Mutating a nanobody against a PadR transcription regulator

The target is a transcription regulator PadR N-terminal domain-containing protein.

Target sequence: MEKSLRERLVKSHLDLIVLWLLKTKPRWGYEINIEIRERFKVYLSAGTLYPLLHSLEDKRYLEGVWESEKGRGRRIYRITPEGELFLSAGEKASQELLRKLSSNSEQT

Starting nanobody, numbered sequentially along the chain: EVQLVESGGGLVQPGRSLTLSCAASGFSGIFLIAGWYRQAPGKQRELVAAIIDDYPEYADSVKGRFTISRDNAKNSIYLQMNSLRPEDTALYYCAAGSEDGEFDYWGQGTQVTVSS

Co-folded model of the target and the binder:
Amino acid sequence: MEKSLRERLVKSHLDLIVLWLLKTKPRWGYEINIEIRERFKVYLSAGTLYPLLHSLEDKRYLEGVWESEKGRGRRIYRITPEGELFLSAGEKASQELLRKLSSNSEQT
Amino acid sequence: EVQLVESGGGLVQPGRSLTLSCAASGFSGIFLIAGWYRQAPGKQRELVAAIIDDYPEYADSVKGRFTISRDNAKNSIYLQMNSLRPEDTALYYCAAGSEDGEFDYWGQGTQVTVSS
Repeated sequence: MEKSLRERLVKSHLDLIVLWLLKTKPRWGYEINIEIRERFKVYLSAGTLYPLLHSLEDKRYLEGVWESEKGRGRRIYRITPEGELFLSAGEKASQELLRKLSSNSEQT
Repeated sequence: EVQLVESGGGLVQPGRSLTLSCAASGFSGIFLIAGWYRQAPGKQRELVAAIIDDYPEYADSVKGRFTISRDNAKNSIYLQMNSLRPEDTALYYCAAGSEDGEFDYWGQGTQVTVSS
């Protein structure tokens, strides 16, 4: 029961979680998926993660750059200033929702 | 063992088209990442086009002229090259990766020469 609820909460906030992870440092898609699994105990398929990354890039909240390296290549994602604003707004909205759900009275 | 073999290169006149193909063998899954690199004489290898999952990306120099695609049933990766220019002359390499979003496998290359 709590595993199902945790998974739903994580999946409903994936855009914020991804941007939050990228705020600390640039990451490639595999690393993002590993961090979500380790920190939130939620497994994401590539079919869930990469459409989200593409959507966030289309919105300009993050950008991808192909890593320049001999004989190797991977796409490194980083948060943009627009993405940081969206993350901050999302954190505020989420805190307000939880504050209202936790209220026992009409004081708030 | 996974092997990537390119084909479809050749000598063509400016403004013409070529389709490069890359056949994968020794791998029965679906590649998460696929791409084409090129290296001109005396220059460093550069990314031409790549696809992660189903989302393609292109170098600025080829946008609107080249299209990457793949056929997972045939384990094949394609590069449609239209409106070819002398500057597109290079050895073209196919590359692919399975699960991690990094290119694990590389072909030996196919030569494309654009000359009038």

All structures and binding outcomes here are computational estimates, and none has been measured.

1. How do E57Q and G101W affect the favourability of binding? It is predicted to fall sharply, and no reliable complex emerges. In the parent sequence, binder Glu57 forms a salt bridge with target Arg75, though it also lies near the target's own Glu57. Glutamine gives up both attraction and repulsion. Binder Gly101 grazes target residues including Trp28 and Tyr50, where tryptophan may not fit.

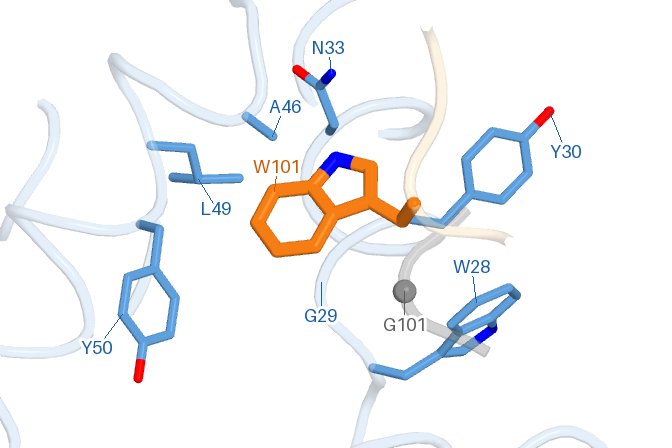
G101W near target Trp28, Tyr30 and Tyr50, with the old residue gray, the new one orange and the target's residues blue. Only one of the repeated predictions is pictured each time, with dashes for its possible hydrogen bonds; a bond that most other predictions lack is treated as absent in the text.

2. How does binding shift, if at all, with A50E, I52V and Y55E? It shifts far downward in the prediction, leaving the binder's placement uncertain. Binder Ala50 and Ile52 normally rest against target Trp66, and binder Tyr55 against target Pro51 and His54. Burying new negative charges on these rings is probably costly, and the shorter valine may leave a gap.

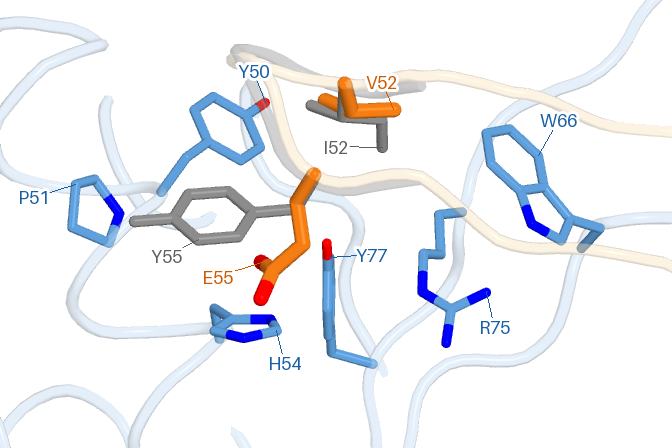
I52V and Y55E laid onto the parent's pose, near target Tyr50, Pro51, His54 and Trp66.

3. Do I30R, D53N and Y55R make the nanobody bind better? No, predicted binding stays about the same, so the parent sequence is kept. Binder position 30 makes no lasting contact either way, and Asn53 meets target Tyr50 as aspartate did. Binder Arg55 loses target Pro51 but gains a salt bridge to Asp58 and a hydrogen bond to the His54 backbone. The binder's Ile52 also gains a backbone hydrogen bond with His54. These polar gains may offset the lost packing.

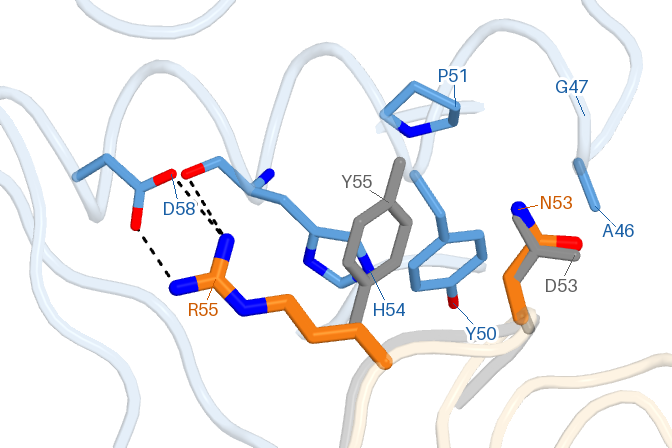
Y55R and D53N near target Tyr50, Pro51, His54 and Asp58.

4. Is there any binding penalty from A50G, D100N and G101R? Yes, a large one is predicted, with no dependable bound structure. Glycine removes the methyl group that binder Ala50 sets against target Trp66, and asparagine neutralizes binder Asp100 beside target Trp28 and Tyr30. Arginine may also crowd the space around binder position 101. Any of these could be responsible.

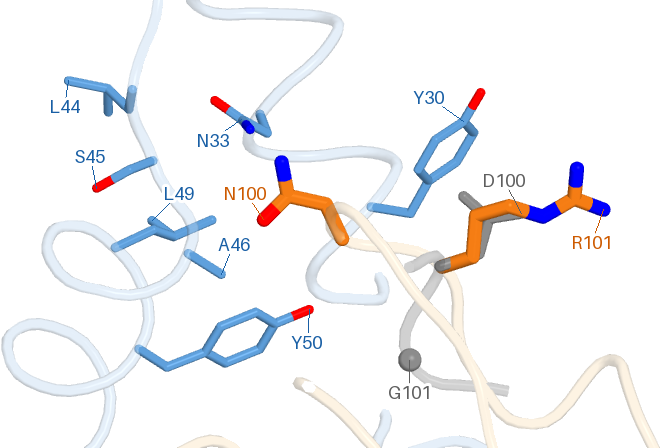
D100N and G101R near target Tyr30, Asn33, Ala46 and Tyr50.

5. Is binding up, down or flat with L32I and I33K? It is computed to be far down, and the binder finds no convincing position. In the parent sequence, Leu32 lies against target Tyr50 and Ile33 against target Trp66. Lysine brings a charge to a hydrophobic contact, which seems the likelier problem, though isoleucine's different branching could also matter.

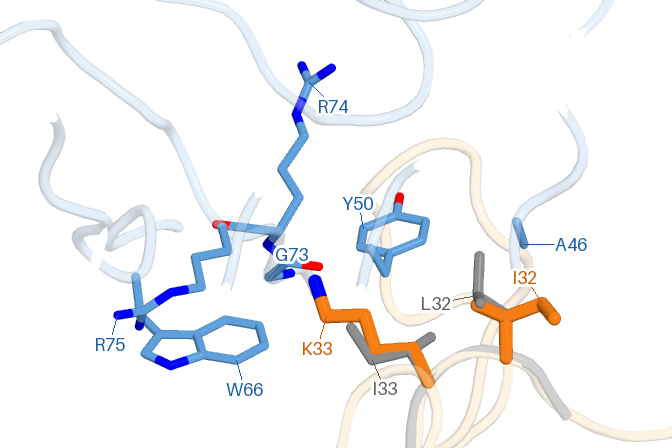
L32I and I33K laid onto the parent's pose, near target Tyr50, Trp66 and Arg75.

6. After the I33N, I52E and Y55W mutations, does binding go down? Yes, predicted binding drops steeply, and the complex cannot be modelled reliably. Binder Ile33 and Ile52 both cover target Trp66, and polar replacements probably suit its broad ring poorly. Tryptophan adds bulk beside target Pro51 and His54, but its effect cannot be separated out.

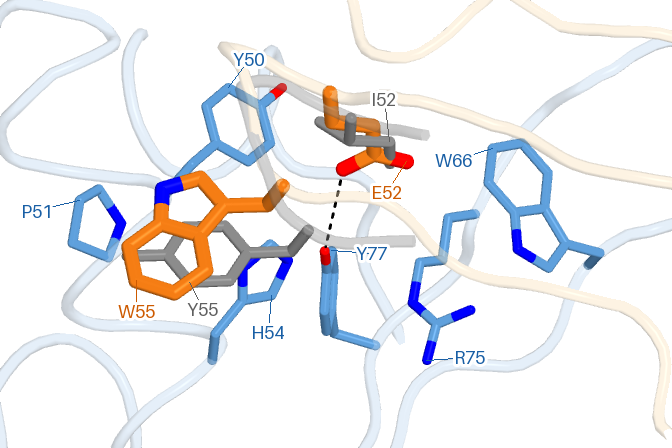
I52E and Y55W near target Tyr50, Pro51, His54 and Trp66.

7. What happens to the favourability of binding with A50V, G101K and E102I? It is predicted to go down greatly, with no trustworthy arrangement of the chains. Binder Glu102 forms salt bridges with target Arg72 and Arg74, which isoleucine cannot do. The new lysine next door may be repelled by those arginines, while valine may crowd target Trp66.

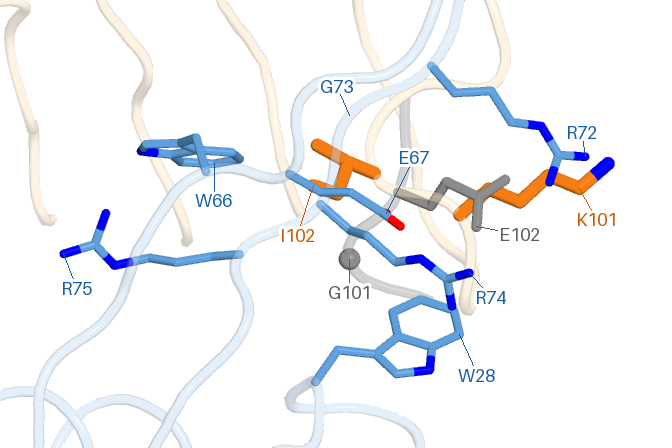
E102I and G101K laid onto the parent's pose, near target Trp28, Arg72, Arg74 and Arg75.

8. Which way, if any, does binding shift with D53Y, E57S and F103M? It shifts upward in the prediction, and this variant becomes the parent sequence. Binder Asp53 touched only target Tyr50, whereas tyrosine also spreads over Ala46, Gly47 and Pro51 on the same helix. Binder Ser57 trades the salt bridge for hydrogen bonds to target Trp66 and Arg75, and removes a like charge near target Glu57. Binder Met103 leaves target Trp66 but extends its backbone hydrogen bonding from target Gly73 to Arg72 as well. Broader packing and less repulsion may both contribute.

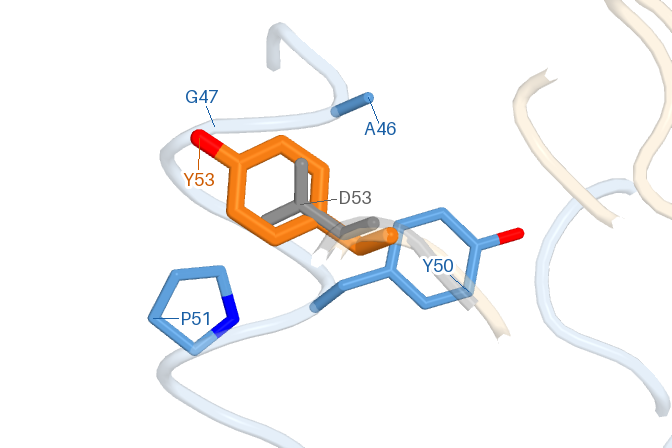
D53Y near target Ala46, Gly47, Tyr50 and Pro51.

9. Does the nanobody bind better with Y53R, Y55L and D100E? No, it is predicted to bind far worse, and its position becomes unclear. The binder loses the rings of both Tyr53 and Tyr55, which lay along the target helix from Ala46 to His54. That may undo the packing there, and the longer Glu100 may fit poorly against target Trp28 and Tyr30.

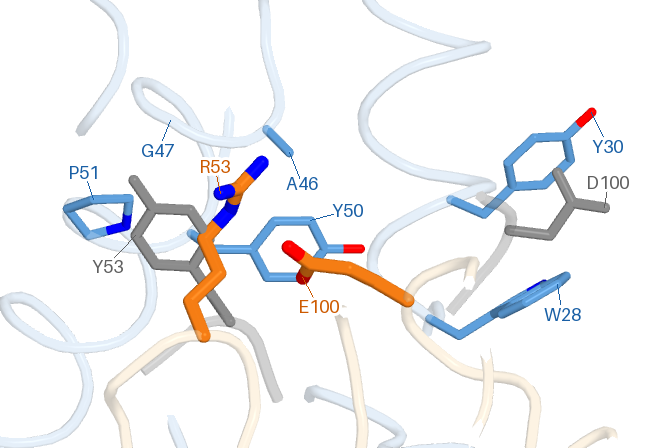
Y53R and D100E near target Trp28, Tyr30, Tyr50 and Pro51.

10. Do I33V, Y53Q and Y55F carry a binding penalty? None is predicted, and no bonus either, so the parent sequence stands. Binder Val33 still reaches target Trp66, though Ser57 stops packing against it. Binder Gln53 retains only target Tyr50, while Phe55 adds Tyr50 to its contacts with Pro51 and His54. The neighbouring ring may therefore compensate for the one removed.

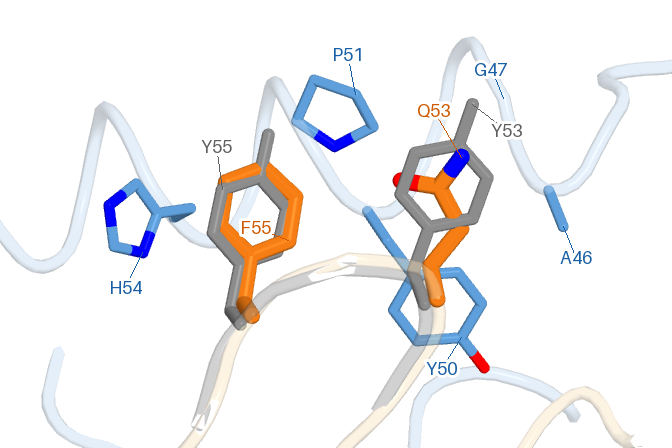
Y53Q and Y55F near target Ala46, Tyr50, Pro51 and His54.

11. Do Y53F and D104G send binding up, send it down or leave it flat? Predicted binding goes up, and both mutations join the parent sequence. Binder Phe53 covers the same target residues as tyrosine, suggesting that the hydroxyl is dispensable. Binder Gly104 loses the aspartate's salt bridge to target Arg72 and makes no stable contact in its place. The contacts do not explain this gain.

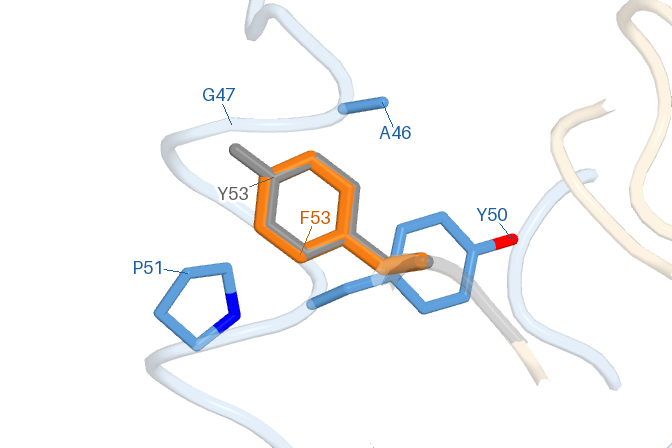
Y53F near target Ala46, Gly47, Tyr50 and Pro51.

12. Does binding decline after I52W and D100M? Yes, the predicted decline is large, and no credible complex forms. Binder Ile52 sits against target Tyr50 and Arg75, a space that may be too tight for tryptophan. Methionine also replaces the short, charged binder Asp100 beside target Trp28 and Tyr30, so either mutation could be at fault.

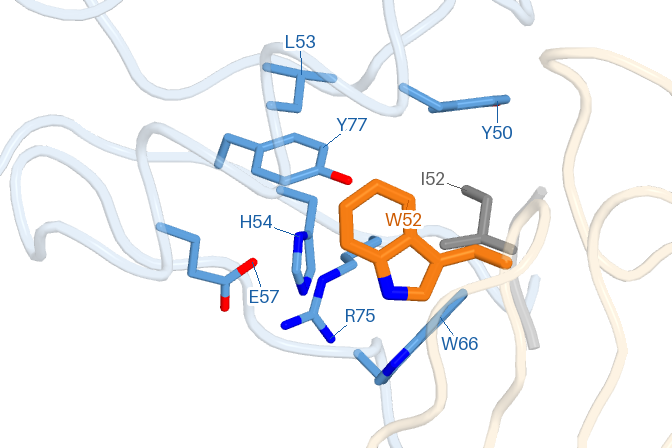
I52W near target Tyr50, His54, Trp66 and Arg75.

13. How is the favourability of binding affected by S57R, D100I and G101A? It is computed to fall sharply, and the binder moves on the target. Binder Arg57 exchanges serine's contacts with target Trp66 for a hydrogen bond to His54 and a salt bridge to target Glu57, but sits near the like-charged Arg75. Binder Ile100 keeps target Tyr30 and loses Trp28, which Ala101 only brushes. Binder Met103 loses its backbone bond to target Arg72 and the Trp66 contact it has in the current parent. The new polar bonds apparently cannot repay these disruptions.

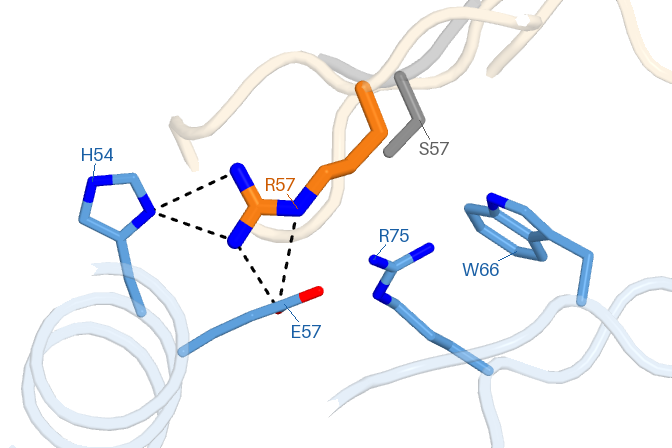
S57R near target His54, Glu57, Trp66 and Arg75.

14. How does binding shift, if at all, with I33V, F53Y and D54K? It is predicted to shift upward, making this variant the parent sequence. Binder Val33 keeps target Trp66, and Tyr53 covers the same helical patch as phenylalanine. Binder position 54 has no persistent contact before or after, and Ser57 stops packing against target Trp66. Nothing in these contacts accounts for the improvement, though the charge reversal might act at longer range.

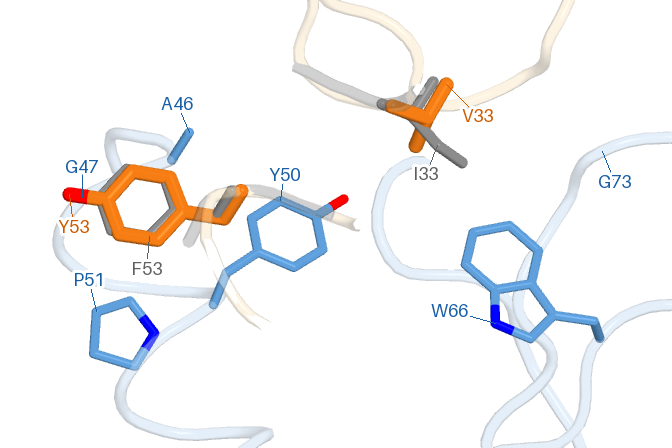
F53Y and I33V near target Ala46, Tyr50, Pro51 and Trp66.

15. Do L32G and Y53L improve binding? No, predicted binding is worse. Binder Gly32 loses leucine's contact with target Tyr50, and Leu53 holds Tyr50 but no longer reaches Ala46, Gly47 or Pro51. Binder Glu99 now touches target Ala46, and Asp100 gains a backbone hydrogen bond with target Tyr50, but these seem too little to replace the lost packing.

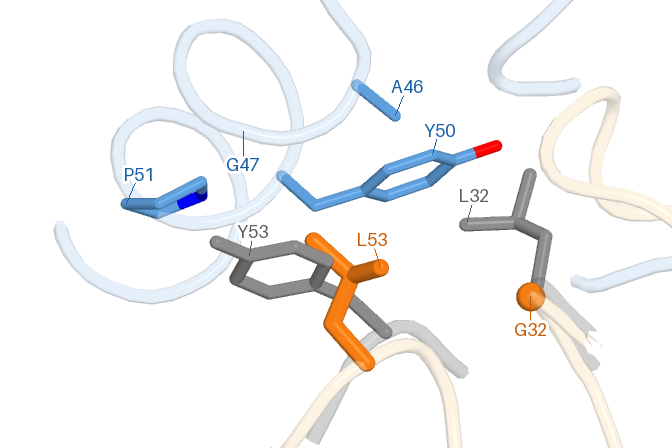
Y53L and L32G near target Ala46, Gly47, Tyr50 and Pro51.

16. Is there a binding penalty from L32Q, Y53F and E102M? Yes, a heavy one is predicted. Binder Gln32 leaves target Tyr50 and only skims Ala46. Binder Met102 still lies against target Trp28 and Arg74 but loses the salt bridge to Arg72. Since binder Phe53 keeps its contacts and was tolerated earlier, the other two mutations are the likelier causes.

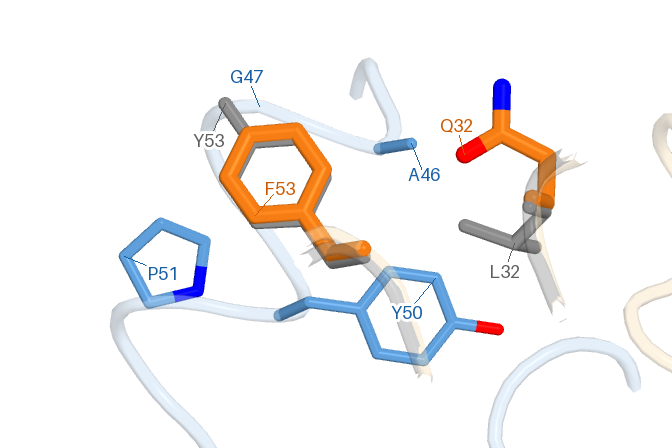
Y53F and L32Q near target Ala46, Gly47, Tyr50 and Pro51.

The best design is variant 14, which is predicted to bind far better than the starting nanobody and has a confidently modelled interface. It carries I33V, D53Y, D54K, E57S, F103M and D104G.

Final sequence: EVQLVESGGGLVQPGRSLTLSCAASGFSGIFLVAGWYRQAPGKQRELVAAIIYKYPSYADSVKGRFTISRDNAKNSIYLQMNSLRPEDTALYYCAAGSEDGEMGYWGQGTQVTVSS

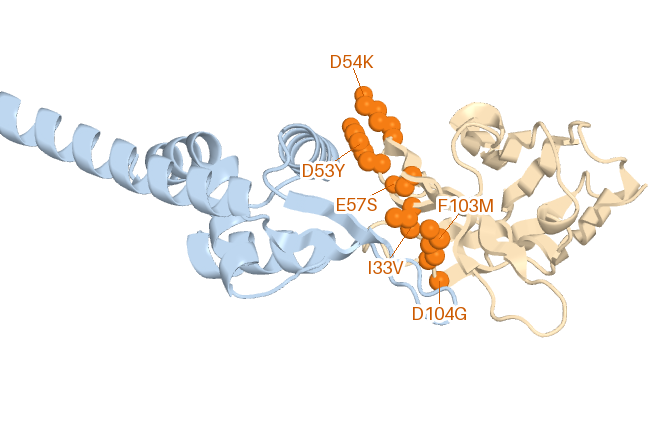
The whole final complex, with the target pale blue, the binder pale orange and the side chains that differ from the start as orange spheres.

What does this target want from a binder? Mutations always came in groups, so preferences at single positions are inferences. The predictions favor closely fitted hydrophobic side chains around target Tyr50 and Trp66, supplied by binder Leu32, valine or isoleucine at 33, Leu47, Ala50 and Ile52. Tyrosine or phenylalanine at binder positions 53 and 55 covers the target helix, although Gln53 and Arg55 each appear in a variant that holds level. A small, neutral hydrogen-bonding residue such as serine suits binder position 57, near the oppositely charged target Glu57 and Arg75.

In the binder's CDR3 loop, the predictions favor Asp100 against target Tyr30, glycine at 101, and Glu102 paired with target Arg72. Binder Met103 rests on target Trp66 and bonds through its backbone to Gly73, while framework Trp106 meets target Gly71. The changes to avoid are polar or charged residues in the hydrophobic patch, resizing binder Ala50 or Ile52, and replacing Leu32, Asp100, Gly101 or Glu102. Salt bridges alone are a poor guide, since those at binder positions 57 and 104 both disappear in variants with better predicted binding.